Target, a DUF2917 domain-containing protein from Caenimonas sedimenti: MLRPMESINVKPNVTRWFAVNLAEGATEELPPAEGRMVVHCRTGALWITHDGDPRDVILDENESYLVDRRDRMMVHALRGSGLEIEVGAG

Starting antibody Fv, numbered sequentially along each chain: VH: QVQLKESGPDLVQPSQTLSLTCTVSGFSLTSRAVHWVRQPPGKGLEWVGTLFIDGKTSYNSALKSRLSISRDTSKNQVFLKLSSLETEDTAMYYCTRSSANTEYYTKMLYWGQGTSVTVSS VL: DIQMTQTTSSLSASLGDRVTFSCRASQDIDGYLNWYQQKPDGTVKLLIFYASSLQSGVPSRFSGSGSGTDYSLTIANLEQEDFATYFCQQWSDNTATFGSGTKLEIK

Co-folded model of the target and the binder:
Amino acid sequence: MLRPMESINVKPNVTRWFAVNLAEGATEELPPAEGRMVVHCRTGALWITHDGDPRDVILDENESYLVDRRDRMMVHALRGSGLEIEVGAG
Amino acid sequence: QVQLKESGPDLVQPSQTLSLTCTVSGFSLTSRAVHWVRQPPGKGLEWVGTLFIDGKTSYNSALKSRLSISRDTSKNQVFLKLSSLETEDTAMYYCTRSSANTEYYTKMLYWGQGTSVTVSS
Amino acid sequence: DIQMTQTTSSLSASLGDRVTFSCRASQDIDGYLNWYQQKPDGTVKLLIFYASSLQSGVPSRFSGSGSGTDYSLTIANLEQEDFATYFCQQWSDNTATFGSGTKLEIK
Repeated sequence: MLRPMESINVKPNVTRWFAVNLAEGATEELPPAEGRMVVHCRTGALWITHDGDPRDVILDENESYLVDRRDRMMVHALRGSGLEIEVGAG
Repeated sequence: QVQLKESGPDLVQPSQTLSLTCTVSGFSLTSRAVHWVRQPPGKGLEWVGTLFIDGKTSYNSALKSRLSISRDTSKNQVFLKLSSLETEDTAMYYCTRSSANTEYYTKMLYWGQGTSVTVSS
Repeated sequence: DIQMTQTTSSLSASLGDRVTFSCRASQDIDGYLNWYQQKPDGTVKLLIFYASSLQSGVPSRFSGSGSGTDYSLTIANLEQEDFATYFCQQWSDNTATFGSGTKLEIK
């Protein structure tokens, strides 16, 4: 489960970070966030898709994707990959 | 390994056409956009134009009437043609590449070393 | 056309200082703003994208903030390598516009 949620009722502009490691060939669903979401490919290579979006987003090492849709997002590791997910208010 | 290298003449005359080549490696021109950026001596960076992954272009409005950007995908080359040169076109010319393959983003992650062009009679 | 204004052309600071660079857009750009560093040898490096996201490999002493028309880049704990020129750049509608740059000089 994502942990973008804060424990308080006030919604300050707080950025949260999640680190994920994916083995080559692994696919994971990333749930949408209410605000800003950026996927950083730190090592490896990622293939990202959204339901209903004909684009394929391809990230090589050190590249990043500013998530621009709220549709279901799938992340596939083209090589063993380390990624970080930045979530914050938009 | 992503690399971009600019090449072309270092001295050209006013009224002539500048022809520059950006040779890329480590990616396909159909997977990432390439940008041209220039910097006159002692001045700031100026975006010249962008070649998108589908072959479409977008140009700086101040240069648009004199500017053509094209590619040869089989040779991994992007071309800049700037006609009717003026001394104000003297600059370092860089080619750069987008971070992600999406067309929306003109953030320039990879930069070539630049090539110096002087427009002088 | 969107104009990007960096009013300050140069700043002086010492090692260890905190400095802030300002950038203003002629209209609301909704955070579509990047920051670049240009070293004296001419090499250019992306630091911050989308106002506040740090590019991979960029030290955490760099941070970006702002919204609407007003944006800032902050460097904490200045190091020798940070003395360079800093450019903001908006990106929208398949176009780009740079600010004029602010040079950071050693005091």

All structures and binding effects here are computed predictions, not experimental measurements.

## Variant 1

The heavy-chain edits are Arg32Asn and Tyr105His. Arg32, in CDR-H1, forms salt bridges with target Asp60 and Glu63 and hydrogen-bonds to the Ile58 backbone. Tyr105, in CDR-H3, packs against target Leu66 and bonds to its backbone. Predicted binding is sharply reduced from the starting design, with no reliable pose. Losing the charge, the larger ring or both could be responsible.

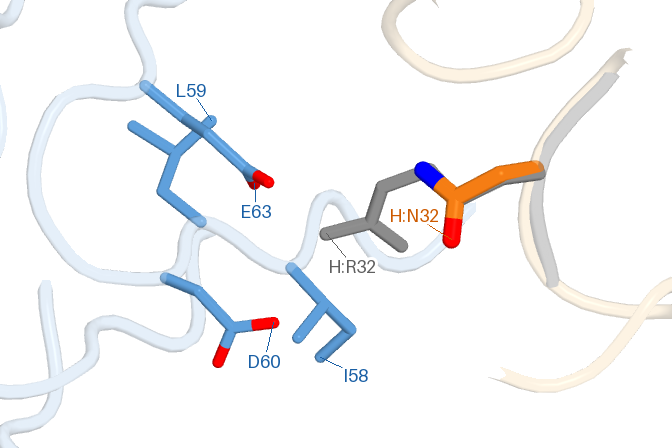
Heavy-chain Arg32Asn on the earlier pose, with the old side chain gray, the new one orange and target Ile58, Leu59, Asp60 and Glu63 blue. Each close-up shows one of several predicted models, with close polar atoms joined by dashes; the description keeps to bonds found in a majority of the models.

## Variant 2

Heavy-chain Tyr104Trp accompanies light-chain Phe49Tyr. Tyr104 only grazes target Arg55 and Asp68, while the framework residue Phe49 packs against target Val38, His40 and Ser64. The pair greatly reduces predicted binding. No dependable pose emerges, and the two effects cannot be separated.

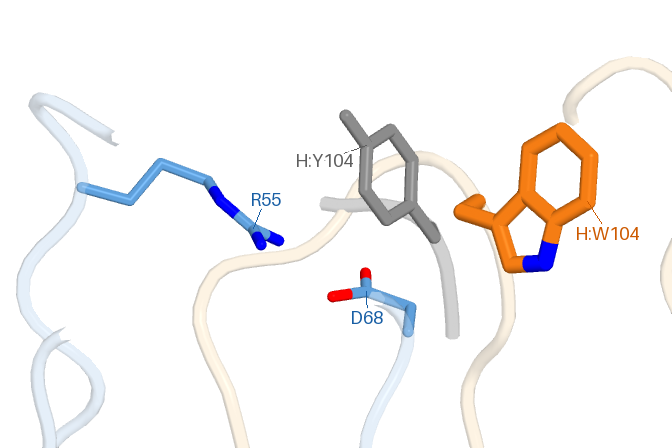
Heavy-chain Tyr104Trp on the earlier pose, beside target Arg55 and Asp68.

## Variant 3

Heavy-chain Tyr105Pro replaces the tyrosine that packs and hydrogen-bonds at target Leu66. Predicted binding falls steeply, and the binder cannot be placed with confidence. Proline lacks both an aromatic ring and a backbone NH, and may also distort the loop.

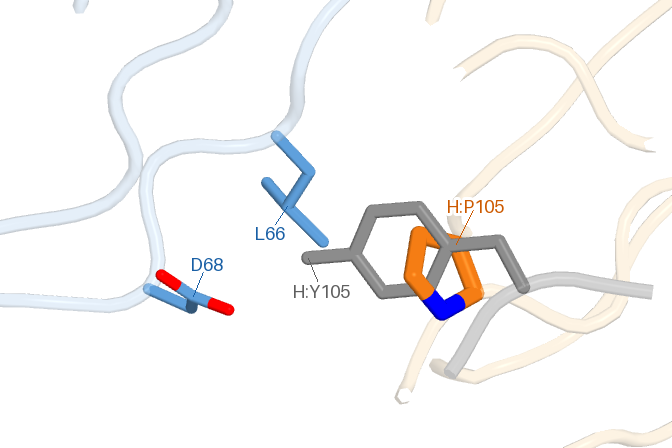
Heavy-chain Tyr105Pro with target Leu66 and Asp68.

## Variant 4

Light-chain Tyr50Gln alters a CDR-L2 residue that lies against target Arg36 and Leu66 and bonds to Arg36 through its own backbone. The result is much reduced predicted binding and an uncertain pose. Glutamine retains the backbone groups, so the missing ring is the likelier cause.

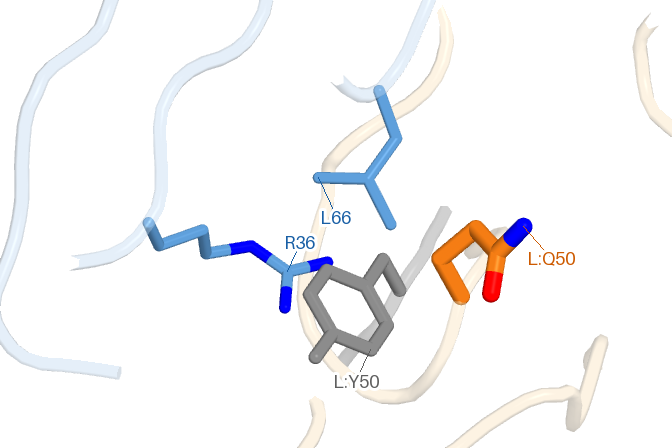
Light-chain Tyr50Gln with target Arg36 and Leu66.

## Variant 5

Light-chain Phe49Trp enlarges the ring resting on target Val38, His40 and Ser64. Predicted binding is reduced. Tryptophan trades His40 for Leu66, and two hydrogen bonds vanish: heavy-chain Ser99 to target Ser64, and light-chain Tyr50 to target Arg36. The extra bulk probably shifts the surrounding interface.

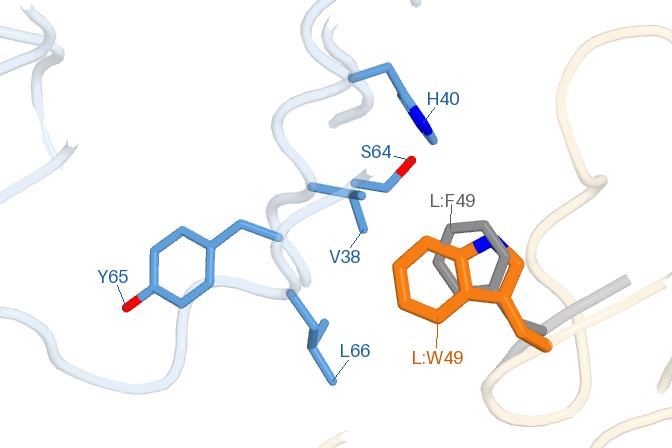
Light-chain Phe49Trp with target Val38, His40, Ser64, Tyr65 and Leu66.

## Variant 6

Heavy-chain Tyr110His, at a residue just brushing target Glu61 and Glu63, is paired with light-chain Phe49Tyr on the Val38, His40 and Ser64 patch. Predicted binding drops heavily, leaving no trustworthy pose. Variant 2 shares Phe49Tyr, suggesting that the added hydroxyl fits poorly, though that edit is never tested alone.

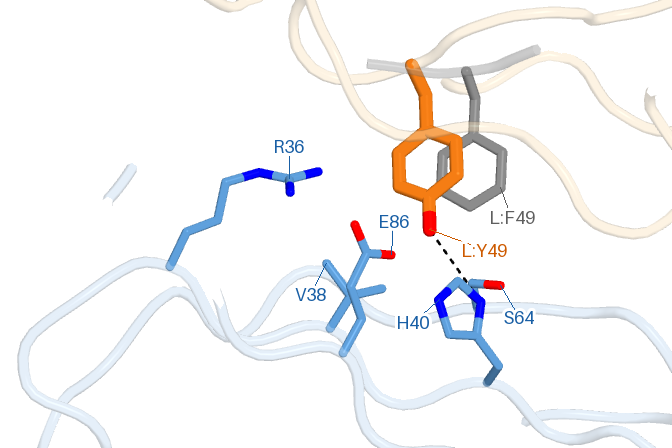
Light-chain Phe49Tyr with target Arg36, Val38, His40, Ser64 and Glu86.

## Variant 7

Heavy-chain Thr102Asp puts a negative charge where threonine packs against target Val57. Predicted binding is improved, and this variant replaces the starting design as the incumbent. Asp102 only skims target Tyr65, while heavy-chain Lys107 gains a hydrogen bond to the target Ser64 backbone. The benefit may come from the loop resettling, or from attraction to nearby target Arg55.

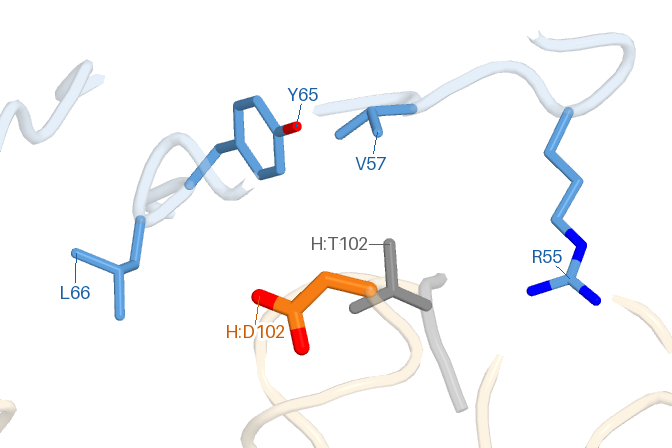
Heavy-chain Thr102Asp with target Arg55, Val57, Tyr65 and Leu66.

## Variant 8

The heavy chain receives Ser28Tyr and Ser99Asn. Ser28 has no lasting target contact, and Ser99 now only brushes target Glu63 and Ser64. Predicted binding is essentially unchanged, so the incumbent stays. Tyr28 makes no stable contact either. Asn99 packs against Glu63 and bonds to the Ser64 backbone, but heavy-chain Lys107 loses its bond there, perhaps cancelling the gain.

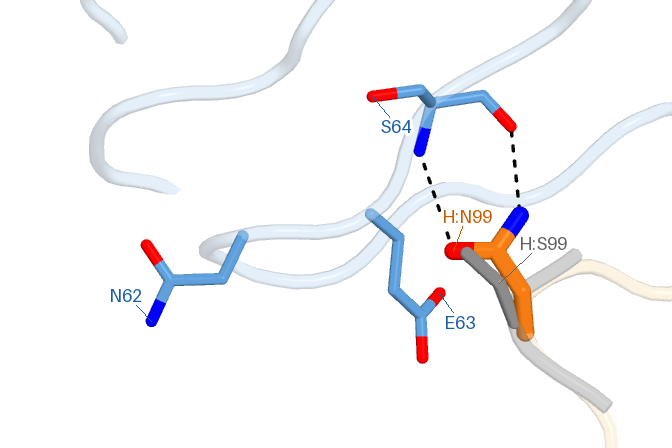
Heavy-chain Ser99Asn with target Asn62, Glu63 and Ser64.

## Variant 9

Heavy-chain Ser28Tyr, at that same non-contacting position, joins heavy-chain Lys107Arg, where lysine bonds to the target Ser64 backbone. Together they improve predicted binding and enter the incumbent. Arg107 keeps the bond and Tyr28 still finds no steady partner, so the contacts do not explain the gain.

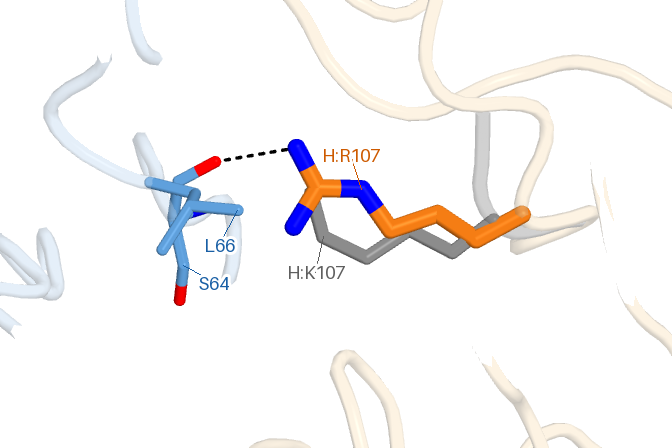
Heavy-chain Lys107Arg with target Ser64 and Leu66.

## Variant 10

Heavy-chain Ser99Asn and Ala100Gly change neighbors that lightly touch target Glu63 and Ser64, with Ala100 also grazing Leu59. With predicted binding improved, both edits carry forward. Asn99 repeats its variant 8 contacts, the Gly100 backbone bonds to Glu63, and heavy-chain Arg107 adds a second bond to Ser64. Light-chain Tyr32 stops packing on target Leu66. Glycine may let the loop approach closely enough for asparagine to help, though it is not tested alone.

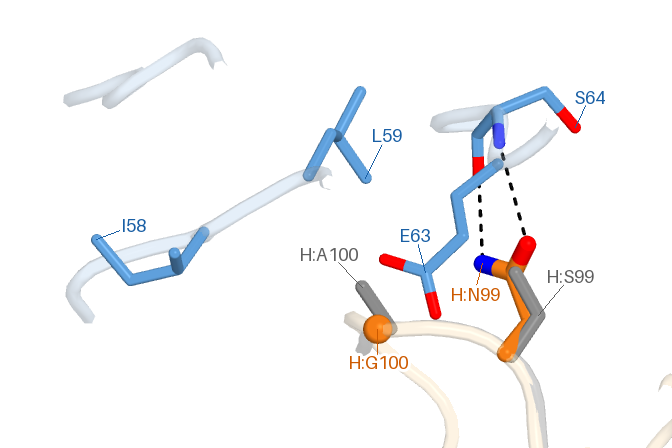
Heavy-chain Ala100Gly and Ser99Asn with target Ile58, Leu59, Glu63 and Ser64.

## Variant 11

The heavy-chain edits are Gly100Tyr, Asn101Gly and Arg107Ser. In the incumbent, Gly100 bonds to target Glu63, Asn101 packs against Val57 and Tyr65, and Arg107 bonds twice to Ser64. Predicted binding is strongly reduced. Tyr100 covers target Val57, Leu59 and Tyr65, but Gly101 and Ser107 disengage. Heavy-chain Arg32 loses its Asp60 salt bridge and Asn99 its Glu63 packing, losses that probably outweigh a new bridge from heavy-chain Asp102 to target Arg55.

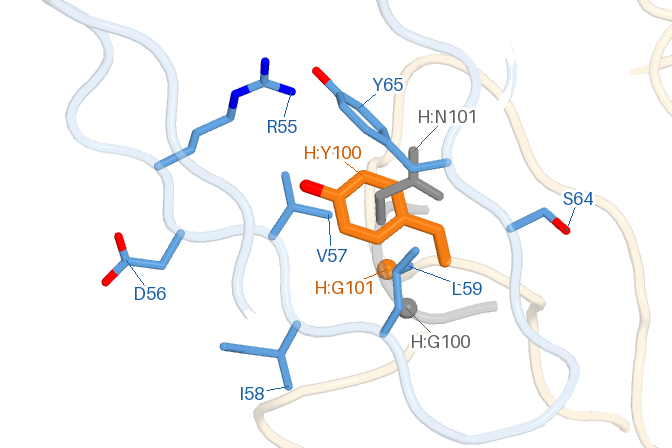
Heavy-chain Gly100Tyr and Asn101Gly with target residues Arg55 through Leu59, Ser64 and Tyr65.

## Variant 12

Heavy-chain Arg107Ile replaces the residue doubly bonded to target Ser64, alongside light-chain Gly31Asn and Ala96Leu at positions without steady target contact. The combination improves predicted binding and becomes the incumbent. Ile107 merely brushes target Leu66, and neither light-chain residue engages. Heavy-chain Asn101 leaves target Tyr65, bonds to the Asp56 and Ile58 backbones and packs against Ile58. A better-seated CDR-H3 is plausible, but no single edit can be credited.

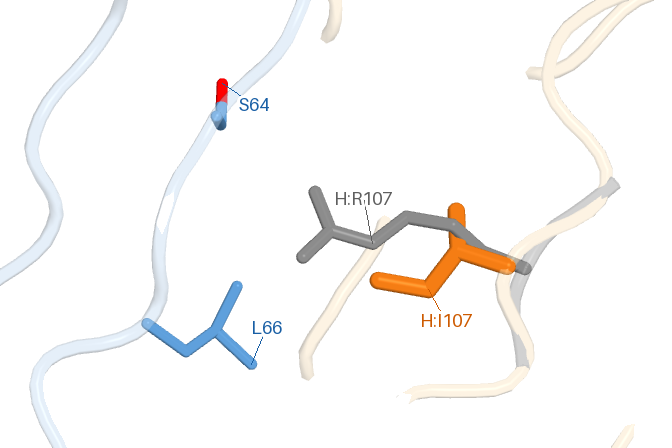
Heavy-chain Arg107Ile with target Ser64 and Leu66.

## Variant 13

Heavy-chain Gly100Ser and Asn101Ser come with light-chain Ser56Arg. Gly100 bonds to target Glu63, Asn101 holds the Asp56 to Ile58 stretch, and Ser56 bonds to target Arg42 and packs against Asn62. A large reduction in predicted binding follows. Ser100 makes only glancing contacts, Ser101 keeps just Ile58, and Arg56 presses against the like-charged Arg42. Heavy-chain Asp102 gains a salt bridge to target Arg69, but repulsion and lost hydrogen bonds likely dominate.

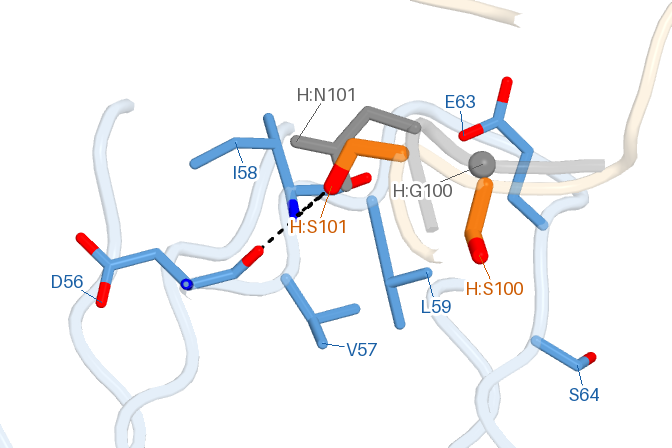
Heavy-chain Asn101Ser and Gly100Ser with target residues Asp56 through Leu59, Glu63 and Ser64.

## Variant 14

Heavy-chain Gly100Tyr alone adds a ring where the glycine backbone bonds to target Glu63. This reduces predicted binding. Tyrosine packs against target Val57, Leu59, Ser64 and Tyr65, but that bond disappears. Heavy-chain Asn99 loses its Glu63 packing, and Asn101 loses Asp56 and Val57. The ring appears to crowd out its neighbors.

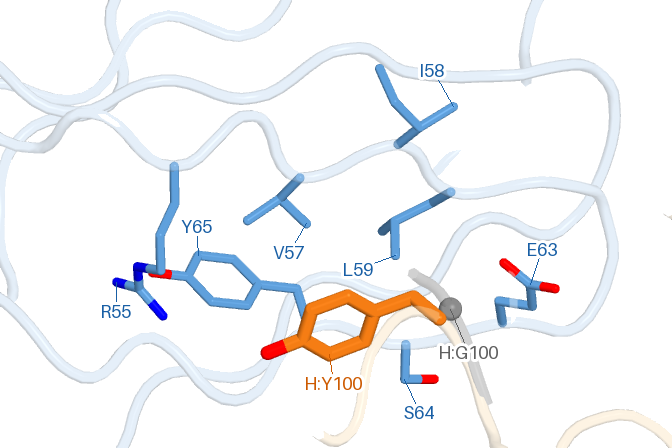
Heavy-chain Gly100Tyr with target Arg55, Val57, Ile58, Leu59, Glu63, Ser64 and Tyr65.

## Variant 15

Heavy-chain Ser98Leu and Asn99Gln lengthen adjacent side chains. Ser98 grazes target Glu63, while Asn99 packs against it and bonds to the Ser64 backbone. Predicted binding ends up far below the incumbent's. Leu98 has no steady contact, Gln99 keeps asparagine's contacts, and heavy-chain Tyr110 gains a bond to Glu63. Heavy-chain Arg32, however, loses both Ile58 and Glu63, suggesting that the added bulk displaces it.

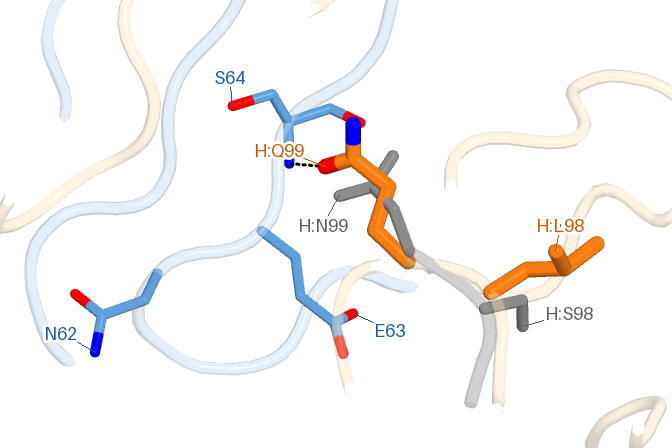
Heavy-chain Asn99Gln and Ser98Leu with target Asn62, Glu63 and Ser64.

## What the predictions favor

The best design overall is variant 12: VH: QVQLKESGPDLVQPSQTLSLTCTVSGFYLTSRAVHWVRQPPGKGLEWVGTLFIDGKTSYNSALKSRLSISRDTSKNQVFLKLSSLETEDTAMYYCTRSNGNDEYYTIMLYWGQGTSVTVSS VL: DIQMTQTTSSLSASLGDRVTFSCRASQDIDNYLNWYQQKPDGTVKLLIFYASSLQSGVPSRFSGSGSGTDYSLTIANLEQEDFATYFCQQWSDNTLTFGSGTKLEIK

Its interface is confidently modelled, and predicted binding is greatly improved over the start. It carries heavy-chain Ser28Tyr, Ser99Asn, Ala100Gly, Thr102Asp and Lys107Ile, plus light-chain Gly31Asn and Ala96Leu.

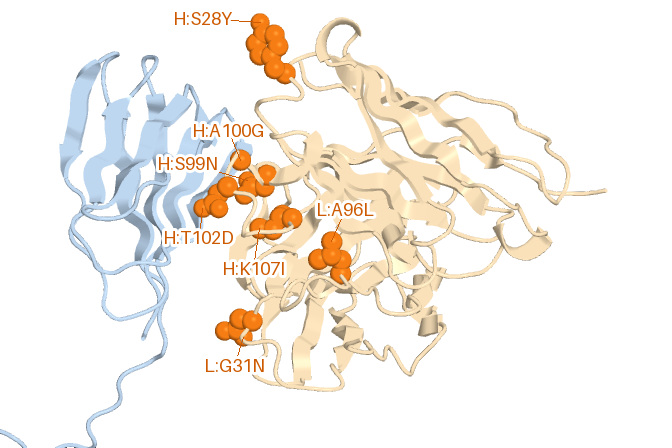
The final complex, with the target pale blue, the binder pale orange and side chains that differ from the start as orange spheres.

The predictions favor positive charge at the target's acidic patch: heavy-chain Arg32 pairs with Asp60 and Glu63, and Arg97 with Glu63. They also favor a compact CDR-H3, with Asn99 and Asn101 bonding to the target backbone and tiny Gly100 between them. In the final model, heavy-chain Asp102 forms a salt bridge with target Arg55, despite lying near Asp68.

The target surface around Val38 and Leu66 suits aromatic rings: heavy-chain Tyr105 and light-chain Phe49, Tyr50 and Trp91. Light-chain Ser52, Ser53, Gln55 and Ser56 supply neutral hydrogen-bonding groups for target Arg36, Glu86, Asn62 and Arg42.

The models argue against removing the rings at heavy-chain 105 or light-chain 50, enlarging light-chain Phe49, or putting bulk at heavy-chain 100. With less certainty, because those edits came in combination, they also disfavor neutralizing heavy-chain Arg32, shortening heavy-chain Asn101, lengthening heavy-chain 98 and 99, and placing positive charge opposite target Arg42.